# Mutating a minibinder against an Actinobacillus phage tail protein

Target, a phage tail protein from Actinobacillus (possibly one domain of it): MALKTLPWCPQPGYTVEEEPRRKVLNYGNGYQQRIEDGINTLLRKYSVTYKIKNNESAQFRSFMKEHGGVRAFYFKDVALGGELVKVVCTKFPRQAGKTYTIFTCEFEEVV

Starting binder: MTQEEWQAFGKDFEEAKEAMKEAVKKNGLKVLEEATKKVYEKFKNNPAYGDVEKWIEQMVDDVIEEFD

A model of the two together, with the target as the first chain:
């Protein structure tokens, strides 16, 4: 099943964080062992603002609700030359304005 | 592009919006077309060229709202 691509353009200058995943195992003898958390990659986290005309804001919100924070979609990462990154959106609070509604989204890369 | 370059681009874009507001405040909305062309020329070589047009449209809308 093909994943959808988020069709709206983000505001420029968004931030990305890369976070290595690892687990810490604690043995009963006091030793600790660190292992990678199930995946052997840096996962990206994005804080992205969308400025959406009010007549499209319901469509934007419906896209985010449809994915429910668990279903992945493609995000076009302009800073990476338009590379499509598979992400889930964990938060999308909004503030309505006269012409635009501002969505402040948090995306997390998934494999 | 690096994260620093991307953030600097975002900051430059906000500065351009403030400059447009100042030009309109000083000279009225009649200068908006010329000011928009200056912003476009400043950013036309950015790798996200298509998105620049959308961002400029949004910038112009914001300026019009402020002085309408």
């Amino acid at each position: 099943m093909a994943l959808k691509t988020l069709p709206w353009c983000p505001q420029p200058g968004y931030t990305v964080e890369e976070e290595p995943r690892r687990k810490v195992l604690n043995y009963g003898n006091g030793y600790q062992q660190r292992i990678e958390d199930g995946i052997n990659t840096l996962l990206r986290k994005y804080s992205v603002t969308y400025k959406i005309k009010n007549n499209e804001s319901a469509q934007f919100r419906s896209f985010m609700k449809e994915h429910g924070g668990v279903r992945a979609f493609y995000f076009k990462d302009v800073a990476l030359g338009g590379e499509l990154v598979k992400v889930v959106c964990t938060k999308f609070p909004r503030q309505a304005g006269k012409t635009y509604t501002i969505f402040t989204c948090e995306f997390e890369e998934v494999v | 592009m690096t994260q620093e370059e991307w953030q600097a681009f975002g900051k430059d874009f906000e500065e351009a919006k403030e400059a447009m507001k100042e030009a309109v405040k000083k000279n009225g909305l009649k200068v908006l077309e010329e000011a928009t062309k200056k912003v476009y020329e400043k950013f036309k070589n950015n790798p996200a060229y298509g998105d620049v047009e959308k961002w400029i449209e949004q910038m112009v809308d914001d300026v019009i709202e402020e002085f309408d």

All structures and binding effects described here are computed, not measured.

## A to V at position 48, W to Y at position 55, Q to A at position 58

This variant is predicted to bind the target far worse, and it yields no reliable complex. In the parent sequence, loop residue A48 only grazes target V78. In helix 3, W55 packs against target C9, Q11 and P12 and hydrogen-bonds to the P10 backbone, while Q58 hydrogen-bonds to target Q11 and the K51 backbone. Disturbing both anchors probably costs too much.

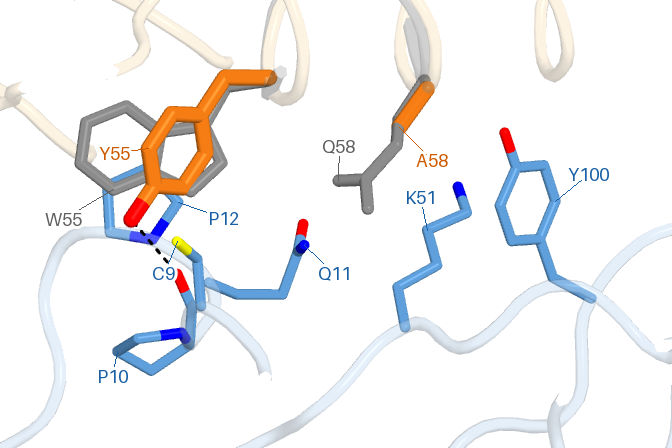
W to Y at position 55 and Q to A at position 58 near target C9, P12 and K51, with old side chains gray, new ones orange and target residues blue. Dashes in these pictures mark polar contacts in a single prediction; the discussion ignores those that don't recur across predictions.

## W to F at position 6, G to A at position 10

Modelled engagement of the target wanes with these helix 1 mutations. F6 still covers target P12, G13, Y14 and A79, but loses V78 and, lacking the indole NH, the hydrogen bond to the Y14 backbone. Binder M1 also loses its backbone bond to target A79. New contacts, from A10 to target P12 and from binder Q7 to the target backbone, apparently fail to compensate.

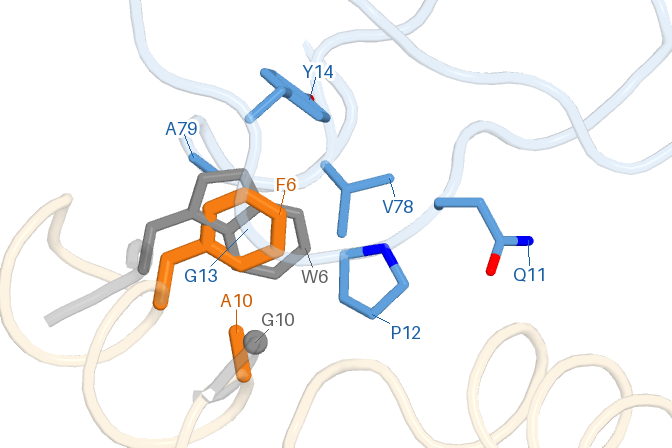
W to F at position 6 and G to A at position 10, with target P12, G13 and Y14.

## E to D at position 57, E to V at position 65

These helix 3 mutations compromise predicted affinity. The shorter D57 loses the salt bridge to target K53. V65 rests against target K98 but cannot replace the glutamate's hydrogen bonds to T99. Either loss could be responsible.

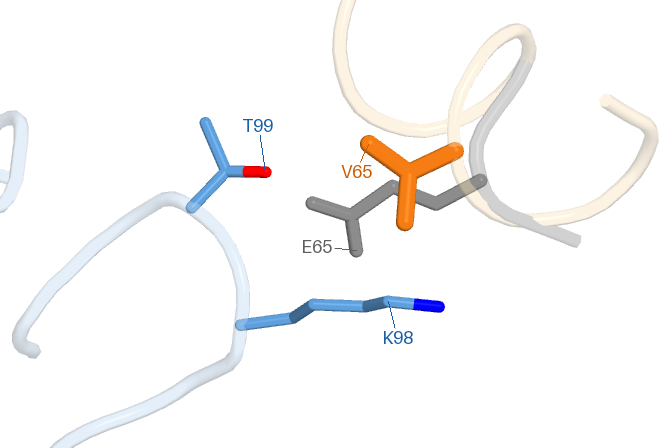
E to V at position 65, with target K98 and T99.

## W to F at position 6

This mutant is expected to bind far less avidly than the parent sequence. F6 packs against the same target residues as W6, but without the hydrogen bond to Y14. Binder M1 and Q3 lose contacts with target A79 and T15, suggesting that the smaller ring leaves the N-terminus less secure in this background.

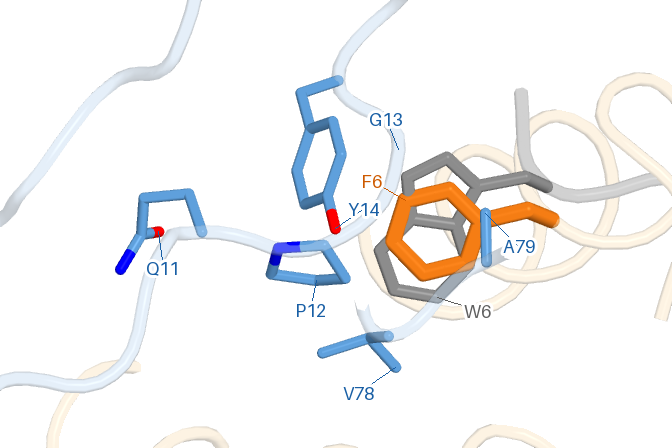
W to F at position 6, with target P12, Y14, V78 and A79.

## Q to D at position 58

Predicted binding after this mutation is sharply reduced. Q58 bonds to target Q11 and the K51 backbone and packs against K51 and Y100, whereas D58 merely brushes Q11 and Y100. Aspartate is shorter and lacks the amide's hydrogen-bond donor. The salt bridge from binder E57 to target K53 also disappears, so the disturbance seems to spread along helix 3.

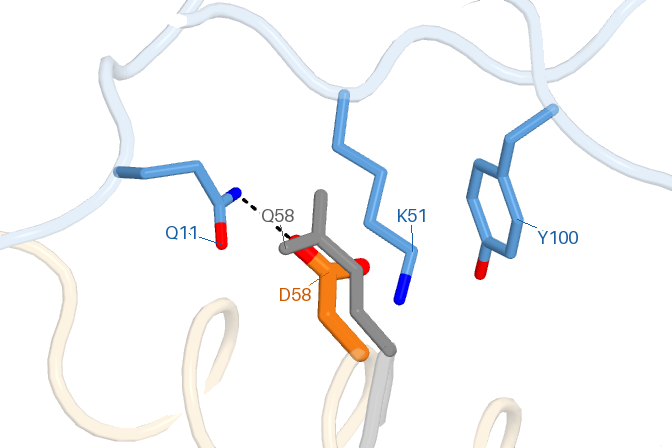
Q to D at position 58, with target Q11, K51 and Y100.

## W to F at position 6, E to D at position 65

This variant is predicted to bind much worse. D65 keeps a hydrogen bond to target T99 and adds packing and a backbone bond with K98. The N-terminal losses, however, repeat those of F6 alone, which probably explains the result.

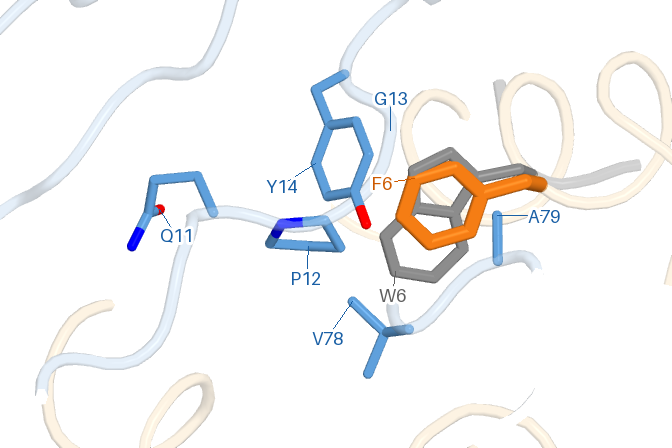
W to F at position 6, with target P12, G13 and Y14.

## Q to N at position 3, F to Y at position 9, D to S at position 61

Computed engagement persists about unchanged, and the parent sequence stays. In helix 1, N3 keeps the bond to the target V16 backbone but loses Y14 and T15, while Y9 packs on target P12 as F9 does. In helix 3, S61 gives up the hydrogen bond to target Y100. New packing of binder Y49 against target G81 and G82 may offset these losses.

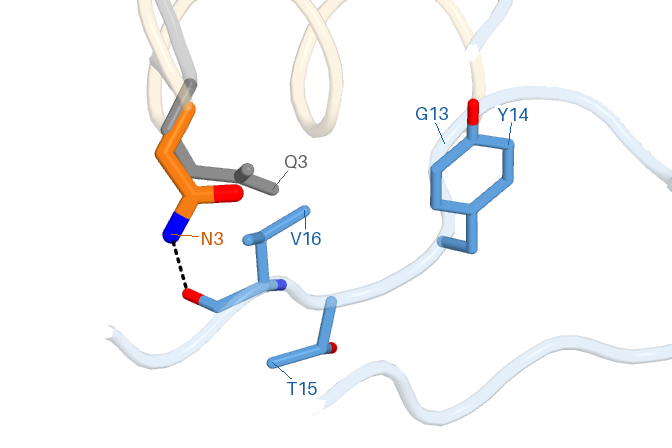
Q to N at position 3, with target Y14, T15 and V16.

## D to Y at position 61

This mutation severely compromises predicted affinity. Y61 still packs against target Y100 but loses the aspartate's hydrogen bond, and binder M1 loses its bond to target A79. Since the variant with S61 also lacks the Y100 bond yet holds level, the ring's bulk may be the greater problem.

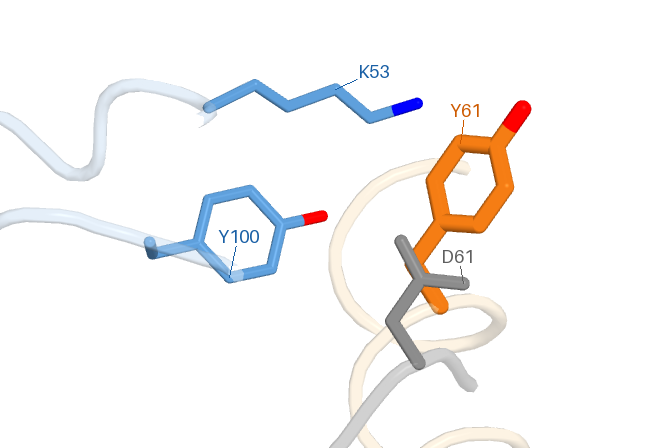
D to Y at position 61, with target K53 and Y100.

## G to A at position 10

This mutant is expected to bind more avidly, and it becomes the parent sequence. G10 hardly reaches target P12 and G13, whereas the alanine methyl packs against P12. Alanine also favors a helix more than glycine does. Both effects plausibly outweigh the lost packing of binder Q3 on target T15.

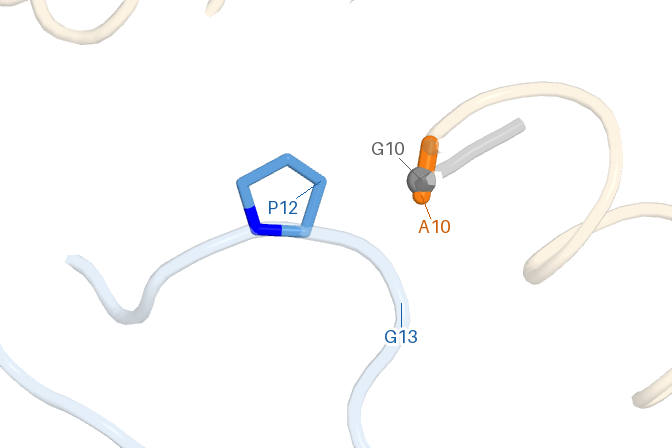
G to A at position 10, with target P12 and G13.

## E to Y at position 65

Predicted binding after this mutation is greatly reduced. In the current parent sequence E65 packs against target K98, but Y65 only skims T99. Removing a negative charge beside that lysine may add to the cost.

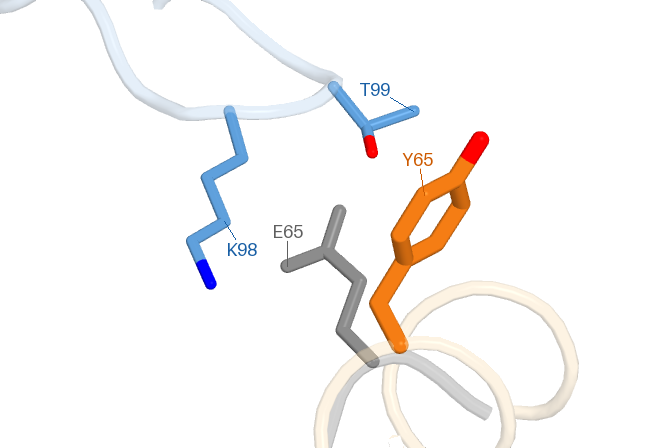
E to Y at position 65, with target K98 and T99.

## K to W at position 54, W to H at position 55, Q to W at position 58

This variant is predicted to bind far worse, with no dependable bound arrangement. In the parent sequence, K54 packs on target C9, W55 engages P10 and P12, and Q58 bonds to Q11 and K51. Two bulky new rings and a smaller one at 55 probably spoil the fit of helix 3, though their effects cannot be separated.

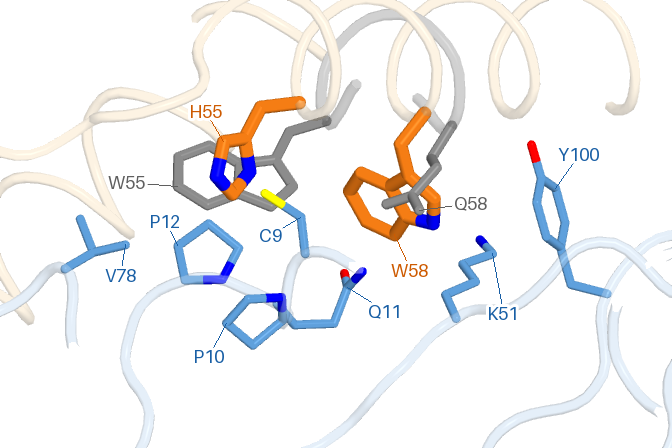
Q to W at position 58 and W to H at position 55, with target P10, Q11, P12 and K51.

## Q to F at position 7, G to S at position 50, E to Q at position 57

Modelled engagement wanes steeply. In helix 1, F7 trades a hydrogen bond to the target G13 backbone for packing on that residue. In helix 3, neutral Q57 loses the salt bridge to target K53, and position 50 makes no lasting contact before or after. The two lost polar interactions are plausible causes.

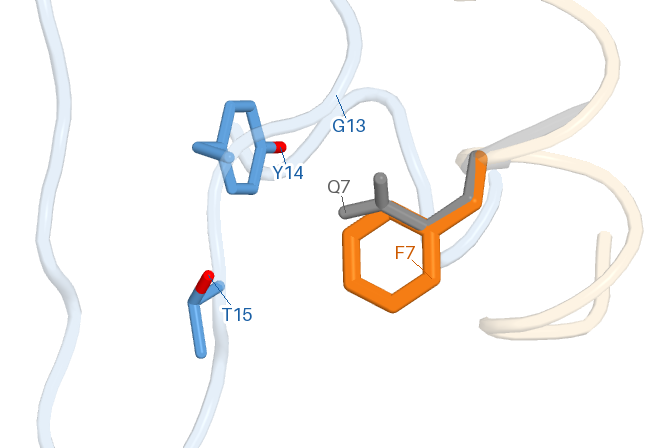
Q to F at position 7, with target G13, Y14 and T15.

## W to Y at position 6, Q to E at position 58, D to Y at position 61

These mutations heavily compromise predicted affinity, leaving no credible complex to inspect. They alter the binder's hydrogen-bond partners for target Y14, Q11, K51 and Y100 at once. E58 keeps glutamine's length but lacks its donor, and Y61 already fares poorly alone.

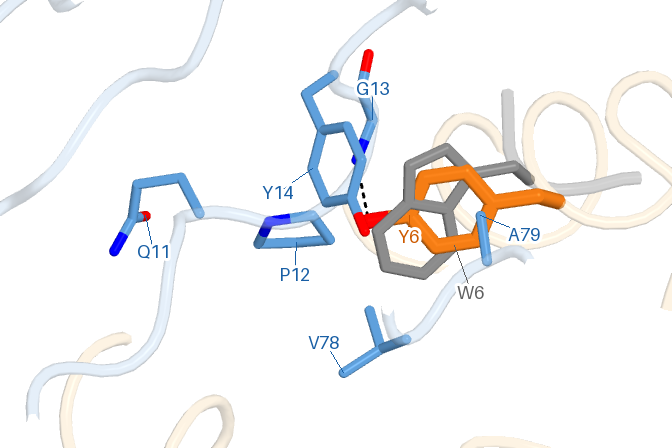
W to Y at position 6, with target P12, Y14 and V78.

## E to D at position 65, D to Q at position 68

This mutant is expected to bind more avidly, and both mutations enter the parent sequence. E65 only packs against target K98, while D65 adds a backbone hydrogen bond to K98 and a hydrogen bond to T99. The shorter acid seems to suit this target loop. C-terminal Q68 now grazes K98 and may also contribute.

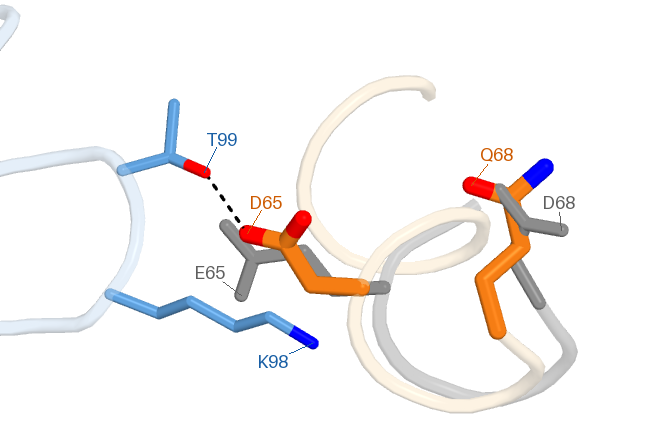
E to D at position 65 and D to Q at position 68, with target K98 and T99.

## E to A at position 4, W to F at position 6, K to R at position 26

Predicted binding after these helix 1 mutations is reduced. Positions 4 and 26 have no stable target contact in either form. F6 is the likelier cause: its bond to target Y14 and that of binder M1 to target A79 again disappear, although binder Q7 picks up the Y14 backbone.

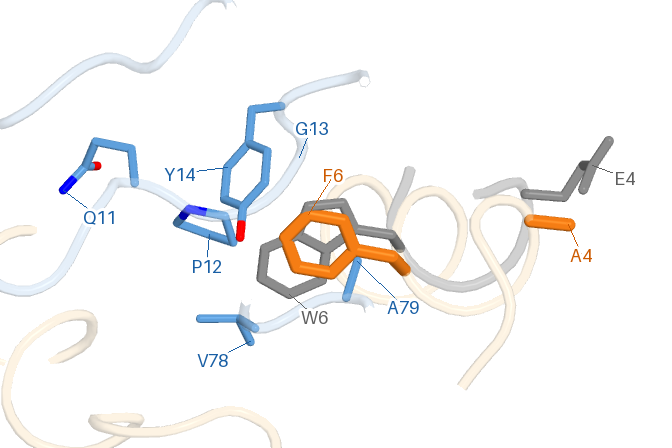
W to F at position 6 and E to A at position 4, with target Y14 and A79.

## M to Q at position 1, W to F at position 6

This variant is predicted to bind worse. Q1 lacks the backbone bond that M1 makes to target A79, and F6 keeps its packing but drops the bond to target Y14. F6 alone causes both losses, so the effect of Q1 is unclear.

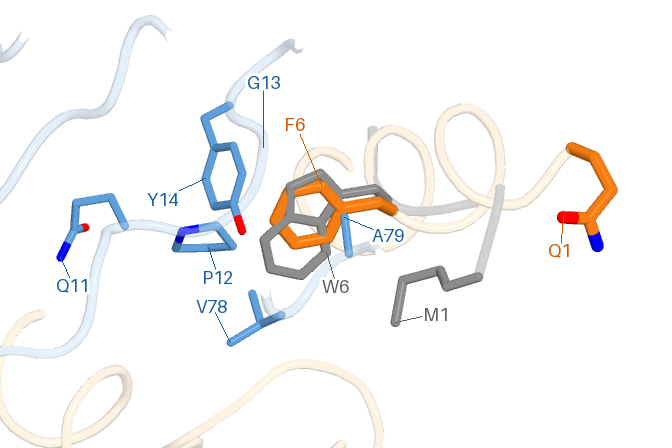
W to F at position 6 and M to Q at position 1, with target Y14 and A79.

## Q to Y at position 3, W to F at position 6, D to E at position 51

Modelled engagement intensifies, and this variant becomes the parent sequence. Y3 gives up glutamine's bond to the target Y14 backbone but packs across Y14, V16, D77, A79 and L80 and hydrogen-bonds to D77. In helix 3, the longer E51 turns glancing contacts with target C9 and V78 into packing and forms a salt bridge with K76. Binder W55 also gains target V78.

F6 again lacks the bond to target Y14, yet binder M1 now keeps its bond to target A79. Y3 may secure the N-terminus enough to accommodate the smaller ring, but no variant isolates it from E51.

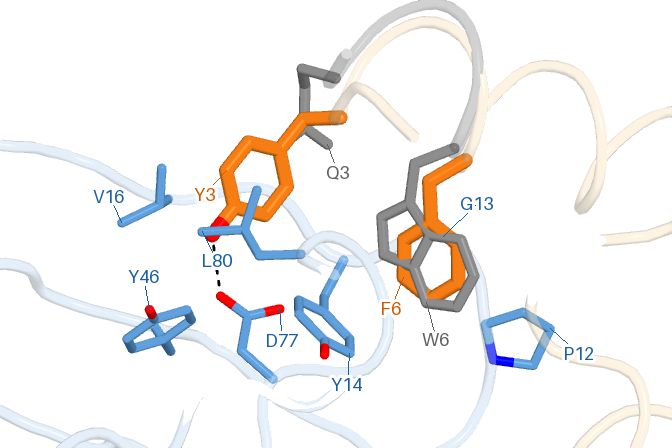
W to F at position 6 and Q to Y at position 3, with target Y14, V16, D77 and L80.

## F to M at position 13, E to L at position 22, A to Q at position 48

These mutations compromise predicted affinity. In helix 1, M13 gains a faint contact with target P12 and L22 stays off the interface. Loop residue Q48 grazes target V78 just as A48 does. The contacts do not explain the decline.

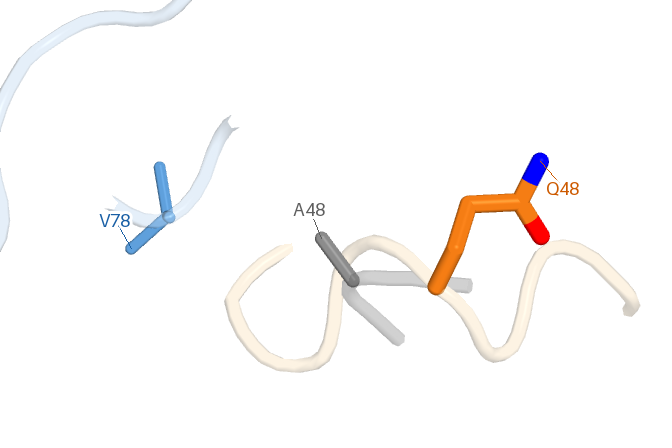
A to Q at position 48, with target V78.

## M to V at position 1, Y to F at position 3, D to R at position 61

This mutant is expected to bind far less avidly, and no trustworthy complex emerges. V1 replaces a residue that packs on target A79, and F3 lacks the hydroxyl suited to target D77. R61 substitutes a long, positive side chain for the partner of target Y100, on a surface rich in lysines. Any of these could contribute.

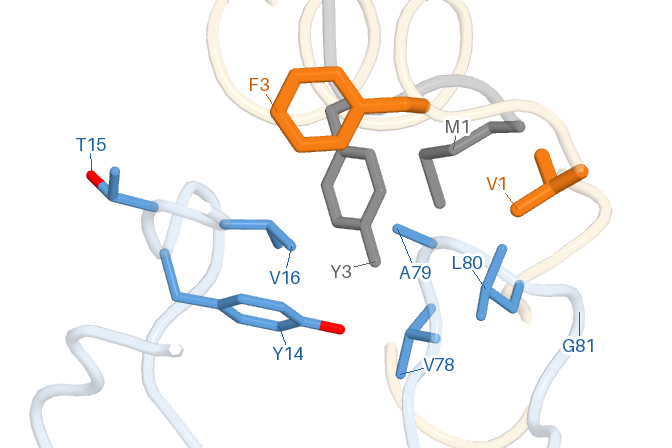
Y to F at position 3 and M to V at position 1, with target Y14, V16, A79 and L80.

## The final sequence and what the target favors

The best design overall: MTYEEFQAFAKDFEEAKEAMKEAVKKNGLKVLEEATKKVYEKFKNNPAYGEVEKWIEQMVDDVIDEFQ

It carries Y3, F6, A10, E51, D65 and Q68. It is predicted to bind far better than the starting binder, with a confidently modelled interface.

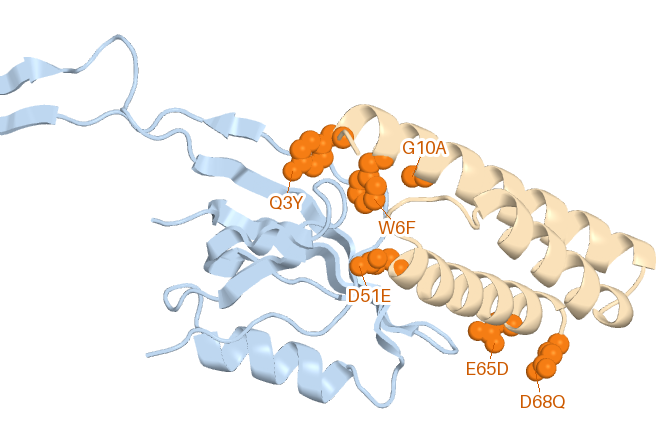
The final complex, with the target pale blue, the binder pale orange and side chains that differ from the start as orange spheres.

In helix 1, the predictions favor aromatic rings at positions 3 and 6, covering the target's P12 to V16 and D77 to L80 segments. Tyrosine at 3 adds a hydrogen bond to target D77, a ring at 9 and alanine at 10 pack on target P12, and M1 holds target A79. Phenylalanine at 6 appears in an improved variant only alongside Y3 and E51; otherwise tryptophan is preferred.

In helix 3, they favor keeping W55 against the target's C9 to P12 loop and the Q58 amide between target Q11 and K51. Acids suit the surrounding polar surface: binder E51 pairs with target K76, D61 with Y100, D62 with K51, and D65 with K98 and T99. Keeping E57 also looks prudent, although its salt bridge is absent from the final model.

The predictions argue against replacing Q58, placing bulky side chains at 61 or 65, and changing several helix 3 anchors together.